The target is a bacterial NIPSNAP domain-containing protein.

Target sequence: MDVQFGKLGAALEIIKEWGAEKKKSSGFAKSTGGVVYTGYIGVSAAHIVDEYVFNSLDEFEKALADMAQPQFKPFAERMAQVIIPGTQKWQIFKIIG

Starting nanobody (the binder), numbered sequentially along the chain: QVQLVESGGGLVQAGGSLRLSCAASGRTLFIGLMGWFRQAQGKEREFVATIERFFGQTYYTNSVKGRFTISRDDATNTVYLQMNSLKPEDTAIYYCAAKLLGDYRDYRSASSYDYWGQGTQVTVSS

Folding the sequences together gives this model.
Amino acid sequence: MDVQFGKLGAALEIIKEWGAEKKKSSGFAKSTGGVVYTGYIGVSAAHIVDEYVFNSLDEFEKALADMAQPQFKPFAERMAQVIIPGTQKWQIFKIIG
Amino acid sequence: QVQLVESGGGLVQAGGSLRLSCAASGRTLFIGLMGWFRQAQGKEREFVATIERFFGQTYYTNSVKGRFTISRDDATNTVYLQMNSLKPEDTAIYYCAAKLLGDYRDYRSASSYDYWGQGTQVTVSS
């Protein structure tokens, strides 16, 4: 996802707080996750990646279902105010080895 | 498998309002966008509105901005289209559509959506 000009710091703070709540109160606690990075070379510095690793598709599915819980809505609303609309992208990979 | 069921269509006078509903059932957890397309008699299906599931961002075609509002109820996996100030030109079959998690750049294109409802008729009389 891409962040609006001047709002990268705000976006990273939201992701940090959101990530802590995910680990505390959702199936994301089972992930080896919460790795956040931005663009460095060949990718915009305003581009954010929030990466999680799950042991199964079922665990990922349960974690996604938990995002509908009310404690997560404020984070999603705050994030929507700082990202460029339409830049969200989901990539799900299977780890082979 | 995802099933989409629309409701709320009907006949209304110009200037009136209708609210469409689309309930999703089945394997809904990987749906990323839900929205509406419409098809008037003799025309191709056109994009109306879509809503992003997790951030709640909304997208509209220009001709409906300010008149139509899309919203989502996460608890029931239901998306609503509130249509106000209806015009005869809004007459069409309205289809609910769902797109799986992925790249949302093509959200205006019907071919990028993975699941479709059967449609509900909206008729606006002058």

All structures and binding effects described here are computed, not measured.

## Round 1: F30L

Binder F30, in CDR1, rests against the target's helical residues L57, F60, E61 and L64. If F30L is introduced, predicted binding is about unchanged, and the starting design remains the parent sequence, the best so far. Leucine keeps only F60 and E61, and binder Y59 and L101 slip from target G86 and I92. A smaller hydrophobic side chain appears adequate.

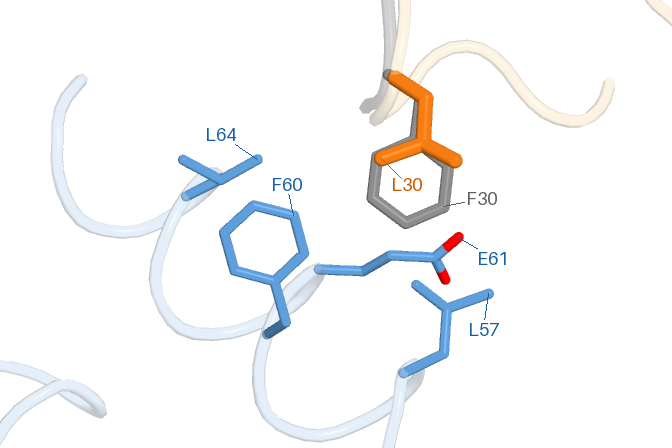
F30L beside target L57, F60, E61 and L64, with the old side chain gray, the new one orange and target residues blue. The close-ups each come from a single predicted structure, whose polar contacts are dashed; a bond that most other predictions lack is treated as absent in the text.

## Round 2: L29N

Binder L29, also in CDR1, touches target E61 and A65. Modeling suggests that L29N gains affinity, and the variant becomes the parent sequence. Asparagine keeps both contacts and adds a hydrogen bond to E61. Its amide probably suits this acidic neighbor better than leucine's hydrocarbon.

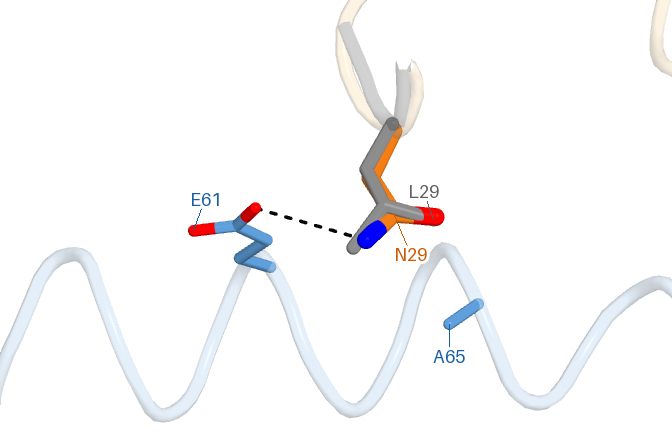
L29N with target E61 and A65.

## Round 3: F30K

F30K replaces the binder ring lying against target L57, F60, E61 and L64. One would expect this variant to bind far more weakly than the parent sequence, and it is dropped. No reliable binding arrangement emerges. Despite the nearby E61, this largely hydrophobic patch probably resists burying a charge.

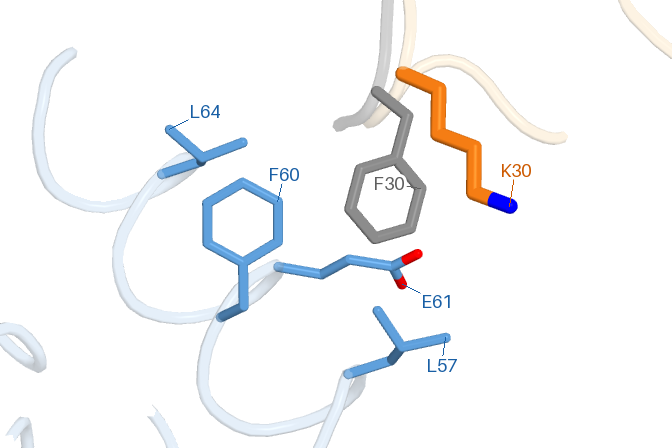
F30K with target L57, F60, E61 and L64.

## Round 4: F30R and G102K

F30R alters the same helix contact, while G102K replaces a CDR3 glycine whose backbone hydrogen-bonds to that of target W90. Built from the parent sequence, this variant is predicted to be much the weaker binder and is discarded. It cannot be placed on the target with confidence. Arginine may share lysine's problem at position 30, but the two swaps cannot be separated.

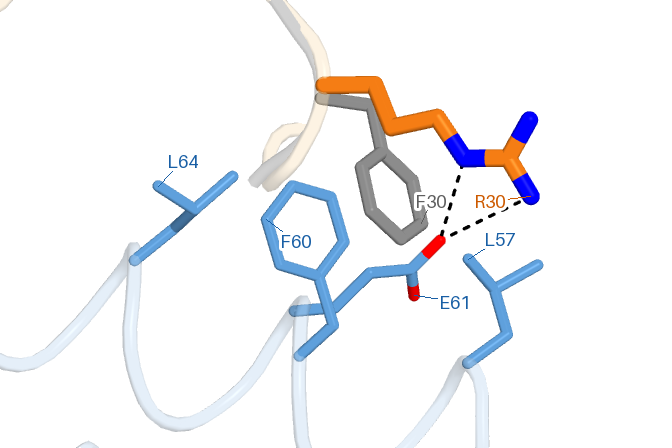
F30R with target L57, F60, E61 and L64.

## Round 5: G102P

Binder G102 meets target W90 backbone to backbone. With G102P in place, the modeled binder underperforms the parent sequence, which is retained. Proline keeps a backbone hydrogen bond and adds contact with W90, so the contacts do not explain the loss. Its ring may constrain a loop that needs glycine's freedom.

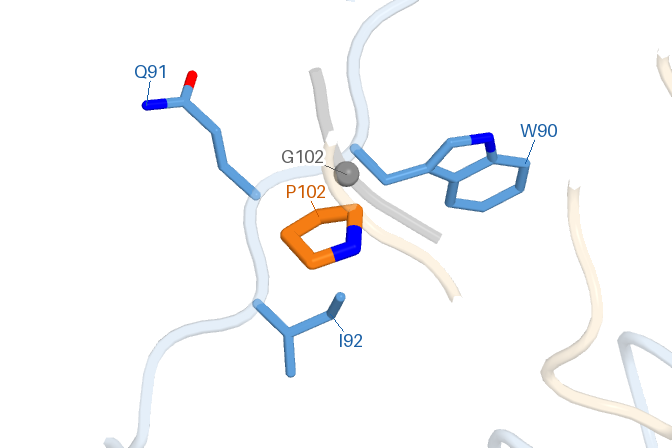
G102P with target W90, Q91 and I92.

## Round 6: L101F

Binder L101, in CDR3, lies against target W90 and I92. Once L101F is introduced, predicted binding weakens, and the swap is not kept. Phenylalanine retains both partners and reaches target L64, while binder F30 now touches I92. The added contacts bring no benefit, perhaps because the rigid ring fits less comfortably than leucine.

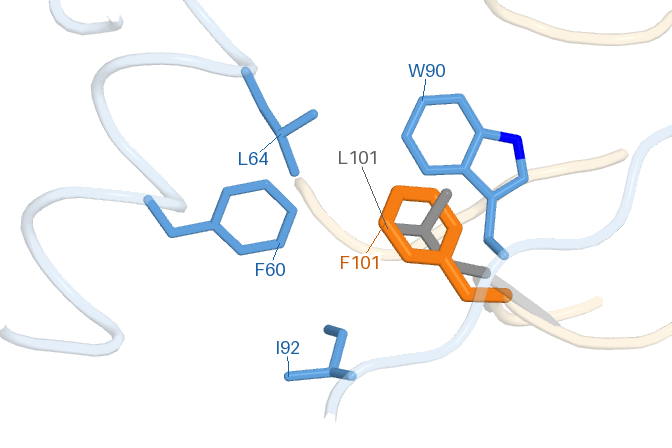
L101F with target F60, L64, W90 and I92.

## Round 7: R53K and Y59H

In CDR2, binder R53 grazes target L64 and A65, while Y59 contacts P85 and G86 and hydrogen-bonds to the G86 backbone. If R53K and Y59H are introduced, computed binding hardly changes, so the parent sequence stands. Lysine finds no stable partner, histidine only brushes P85 and G86, and binder Y104 loses target Q88. Tyrosine's hydrogen bond appears dispensable.

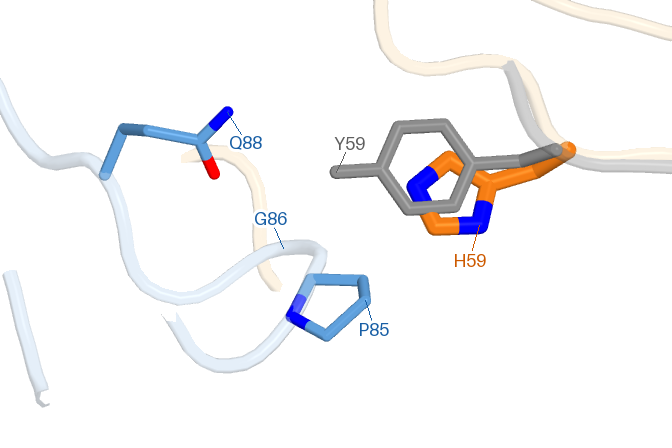
Y59H with target P85, G86 and Q88.

## Round 8: G102W

G102W puts a large ring where the binder's backbone pairs with target W90. Modeling suggests a loss of affinity, and the swap is rejected. Tryptophan touches W90 and I92, but the backbone hydrogen bond disappears. Binder Q57, Y59 and L101 also lose target I83, G86 and I92, respectively. A side chain here probably disturbs the close approach that glycine allows.

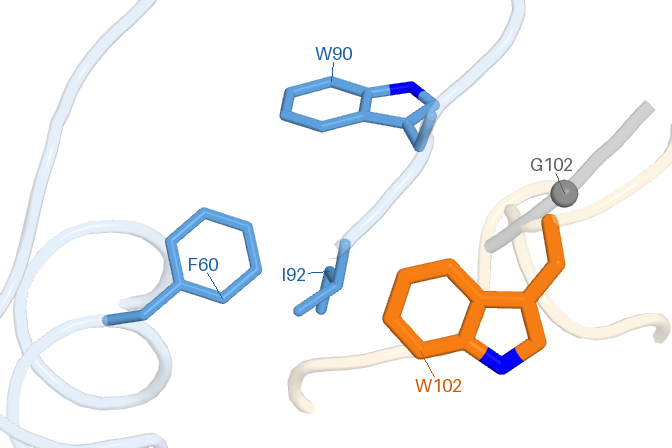
G102W with target F60, W90 and I92.

## Round 9: D103Q

Binder D103, in CDR3, sits against target K89. One would expect the D103Q variant to bind about as tightly as the parent sequence, which stays in place. Glutamine only skims Q88 and K89, and binder Y59 loses target G86. Aspartate's charge seems to contribute little despite the neighboring lysine.

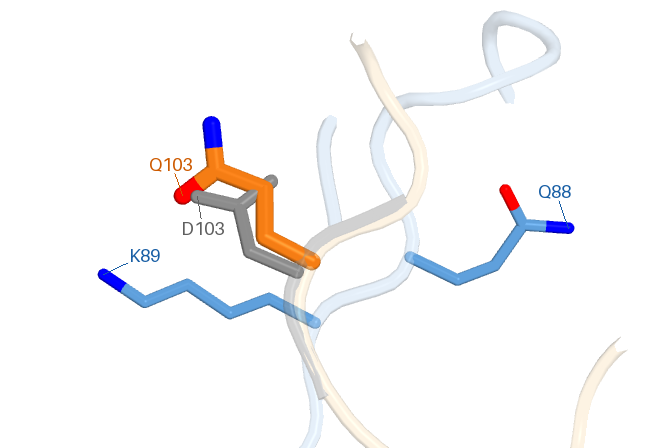
D103Q with target Q88 and K89.

## Round 10: R53K and L101F

This round pairs R53K, at the binder's faint contact with target L64 and A65, with L101F, beside target W90 and I92. The variant is predicted to be a weaker binder than the parent sequence and is set aside. K53 has no lasting contact, and F101 touches L64 and W90. Binder F30 gains target I92, while D103 loses K89. Since L101F alone was unfavorable, it is the likelier cause.

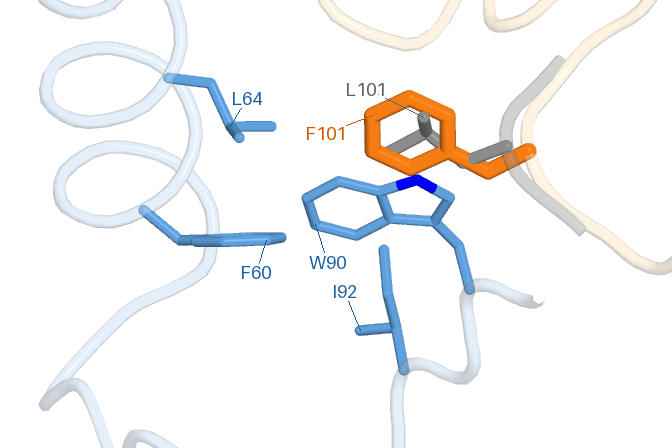
L101F with target F60, L64, W90 and I92.

## Round 11: F55L and R105L

Binder F55, in CDR2, contacts target M1, W18, A76, M79, I83 and Q88, while R105, in CDR3, sits near the like-charged target K89. With F55L and R105L in place, the modeled binder outperforms the parent sequence and replaces it.

L55 keeps W18, A76, M79 and Q88, and L105 lightly touches G86. Binder E52 gains contact and a hydrogen bond with target Q88, whereas Q57 loses I83 and its bond to Q88, and D103 loses K89. Relief of charge repulsion and a better fit for leucine are both plausible, but neither swap is tested alone.

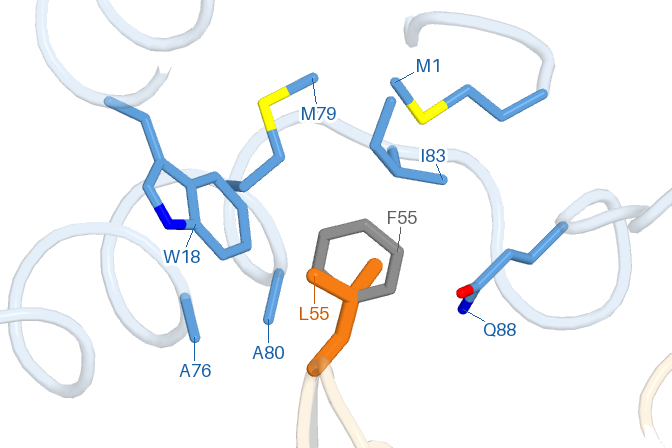
F55L with target M1, W18, A76, M79, A80, I83 and Q88.

## Round 12: Y104F

Binder Y104, in CDR3, leans on target Q88 and W90. Once Y104F is introduced, predicted binding is neither tighter nor weaker, and tyrosine is retained. Phenylalanine stays against W90 but leaves Q88, suggesting that the hydroxyl adds little.

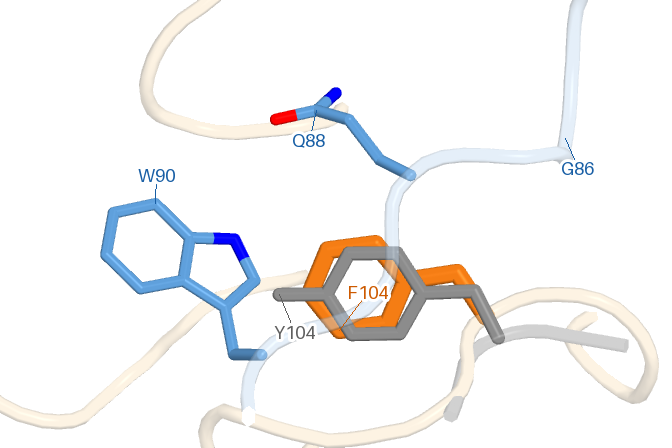
Y104F with target G86, Q88 and W90.

## Round 13: Y59M

Binder Y59 lies against target P85 and G86, hydrogen-bonding to the G86 backbone. If Y59M is introduced, predicted binding improves, giving a new parent sequence. Methionine touches only P85. Binder L55 gains target A80 and I83, and Q57 gains A80, although E52 loses its hydrogen bond to Q88. The flexible side chain may let CDR2 settle more closely while still covering P85.

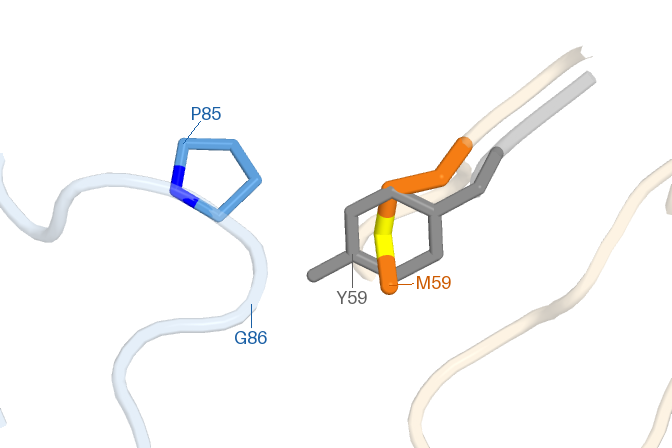
Y59M with target P85 and G86.

## Round 14: E52S

Binder E52, in CDR2, rests against target Q88. Modeling suggests that E52S loses a great deal of affinity, so glutamate stays. No dependable bound structure is obtained. The Q88 contact alone hardly explains so large an effect, and glutamate may also support the shape of the binding loops.

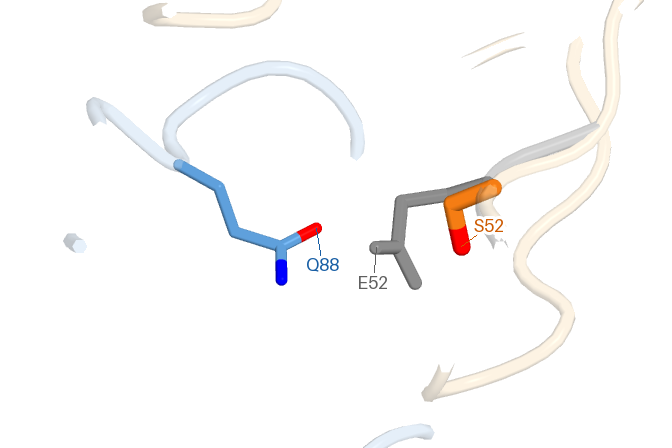
E52S with target Q88, the variant laid onto the earlier design's pose.

## Round 15: L101V and G102F

Binder L101 now contacts target F60, W90 and I92, and G102 pairs with the W90 backbone. One would expect the variant carrying L101V and G102F to bind far more weakly than the parent sequence, and it is abandoned.

V101 touches only W90 and takes over the backbone hydrogen bond, while F102 lies against W90 and I92. Binder E52, F54 and D103 lose target Q88, W90 and K89, respectively. The loop appears to shift, which fits earlier replacements of the glycine, though valine's shorter reach may contribute.

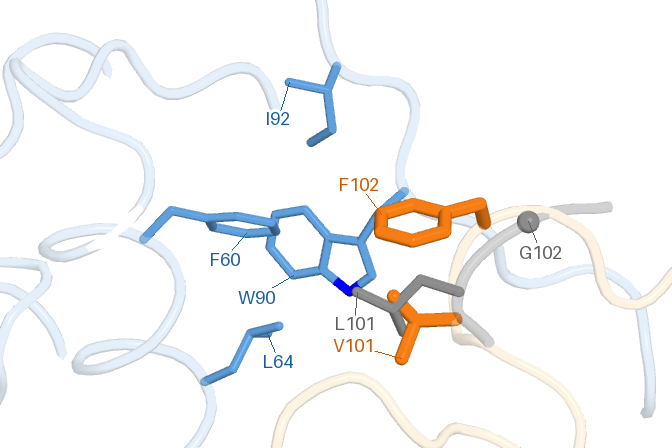
L101V and G102F with target F60, L64, W90 and I92.

## Round 16: F30Y and Y107V

Binder F30 covers target L57, F60, E61 and L64, and Y107, in CDR3, touches target G86. The variant with F30Y and Y107V is predicted to be the weaker binder, leaving the parent sequence unchanged.

Y30 hydrogen-bonds to E61 but loses L57, and V107 makes no consistent contact. Binder E52 regains its hydrogen bond to target Q88, while Y104 loses a backbone bond to that residue. Either added polarity at position 30 or the missing ring at 107 could be responsible.

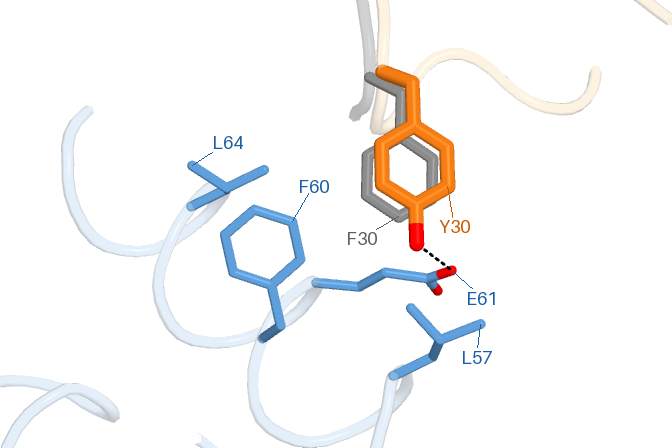
F30Y with target L57, F60, E61 and L64.

## Round 17: R27Y

Binder R27, in CDR1, forms a salt bridge with target E61. With R27Y in place, the modeled binder roughly matches the parent sequence, so arginine is kept. Tyrosine lies against E61 and hydrogen-bonds to it, and binder E52 recovers its bond to target Q88. A neutral hydrogen-bond donor can apparently stand in for the charge.

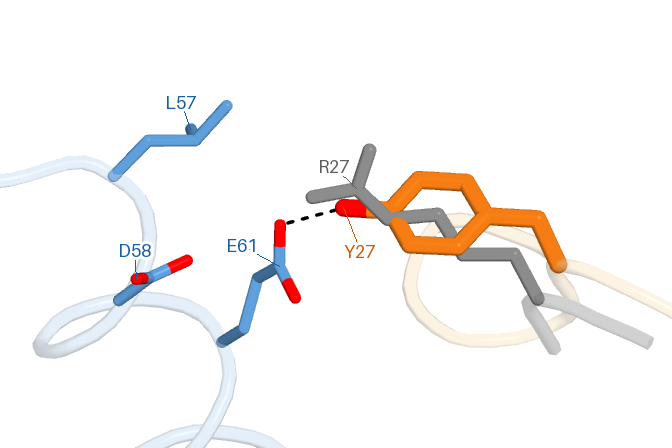
R27Y with target L57, D58 and E61.

## The final design

The best design comes from round 13 and carries L29N, F55L, Y59M and R105L. It is predicted to bind far better than the starting nanobody, with moderate confidence in the modeled interface.

Final sequence: QVQLVESGGGLVQAGGSLRLSCAASGRTNFIGLMGWFRQAQGKEREFVATIERFLGQTMYTNSVKGRFTISRDDATNTVYLQMNSLKPEDTAIYYCAAKLLGDYLDYRSASSYDYWGQGTQVTVSS

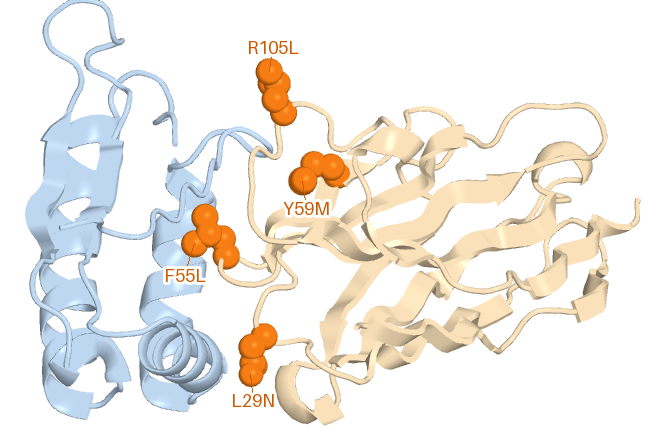
The final complex, with the target pale blue, the binder pale orange and side chains that differ from the start as orange spheres.

## What the target wants from a binder

On the target's helical patch, the predictions favor a hydrophobic residue at binder position 30, either phenylalanine or leucine, with hydrogen-bond donors at 27 and 29 facing target E61. Binder F54, never varied, covers target L64, M67 and W90.

Around target W90, they favor leucine at binder 101, glycine at 102 for backbone pairing, and an aromatic ring at 104. Toward target W18 and M79 through Q88, they favor glutamate at binder 52, methionine at 59, and leucines at 55 and 105, the last two supported only as a pair.

The predictions argue against positive charge at binder 30, phenylalanine at 101, replacing G102 and shortening E52 to serine. Avoiding positive charge near target K89 may also help. Additional contacts do not in themselves improve predicted binding.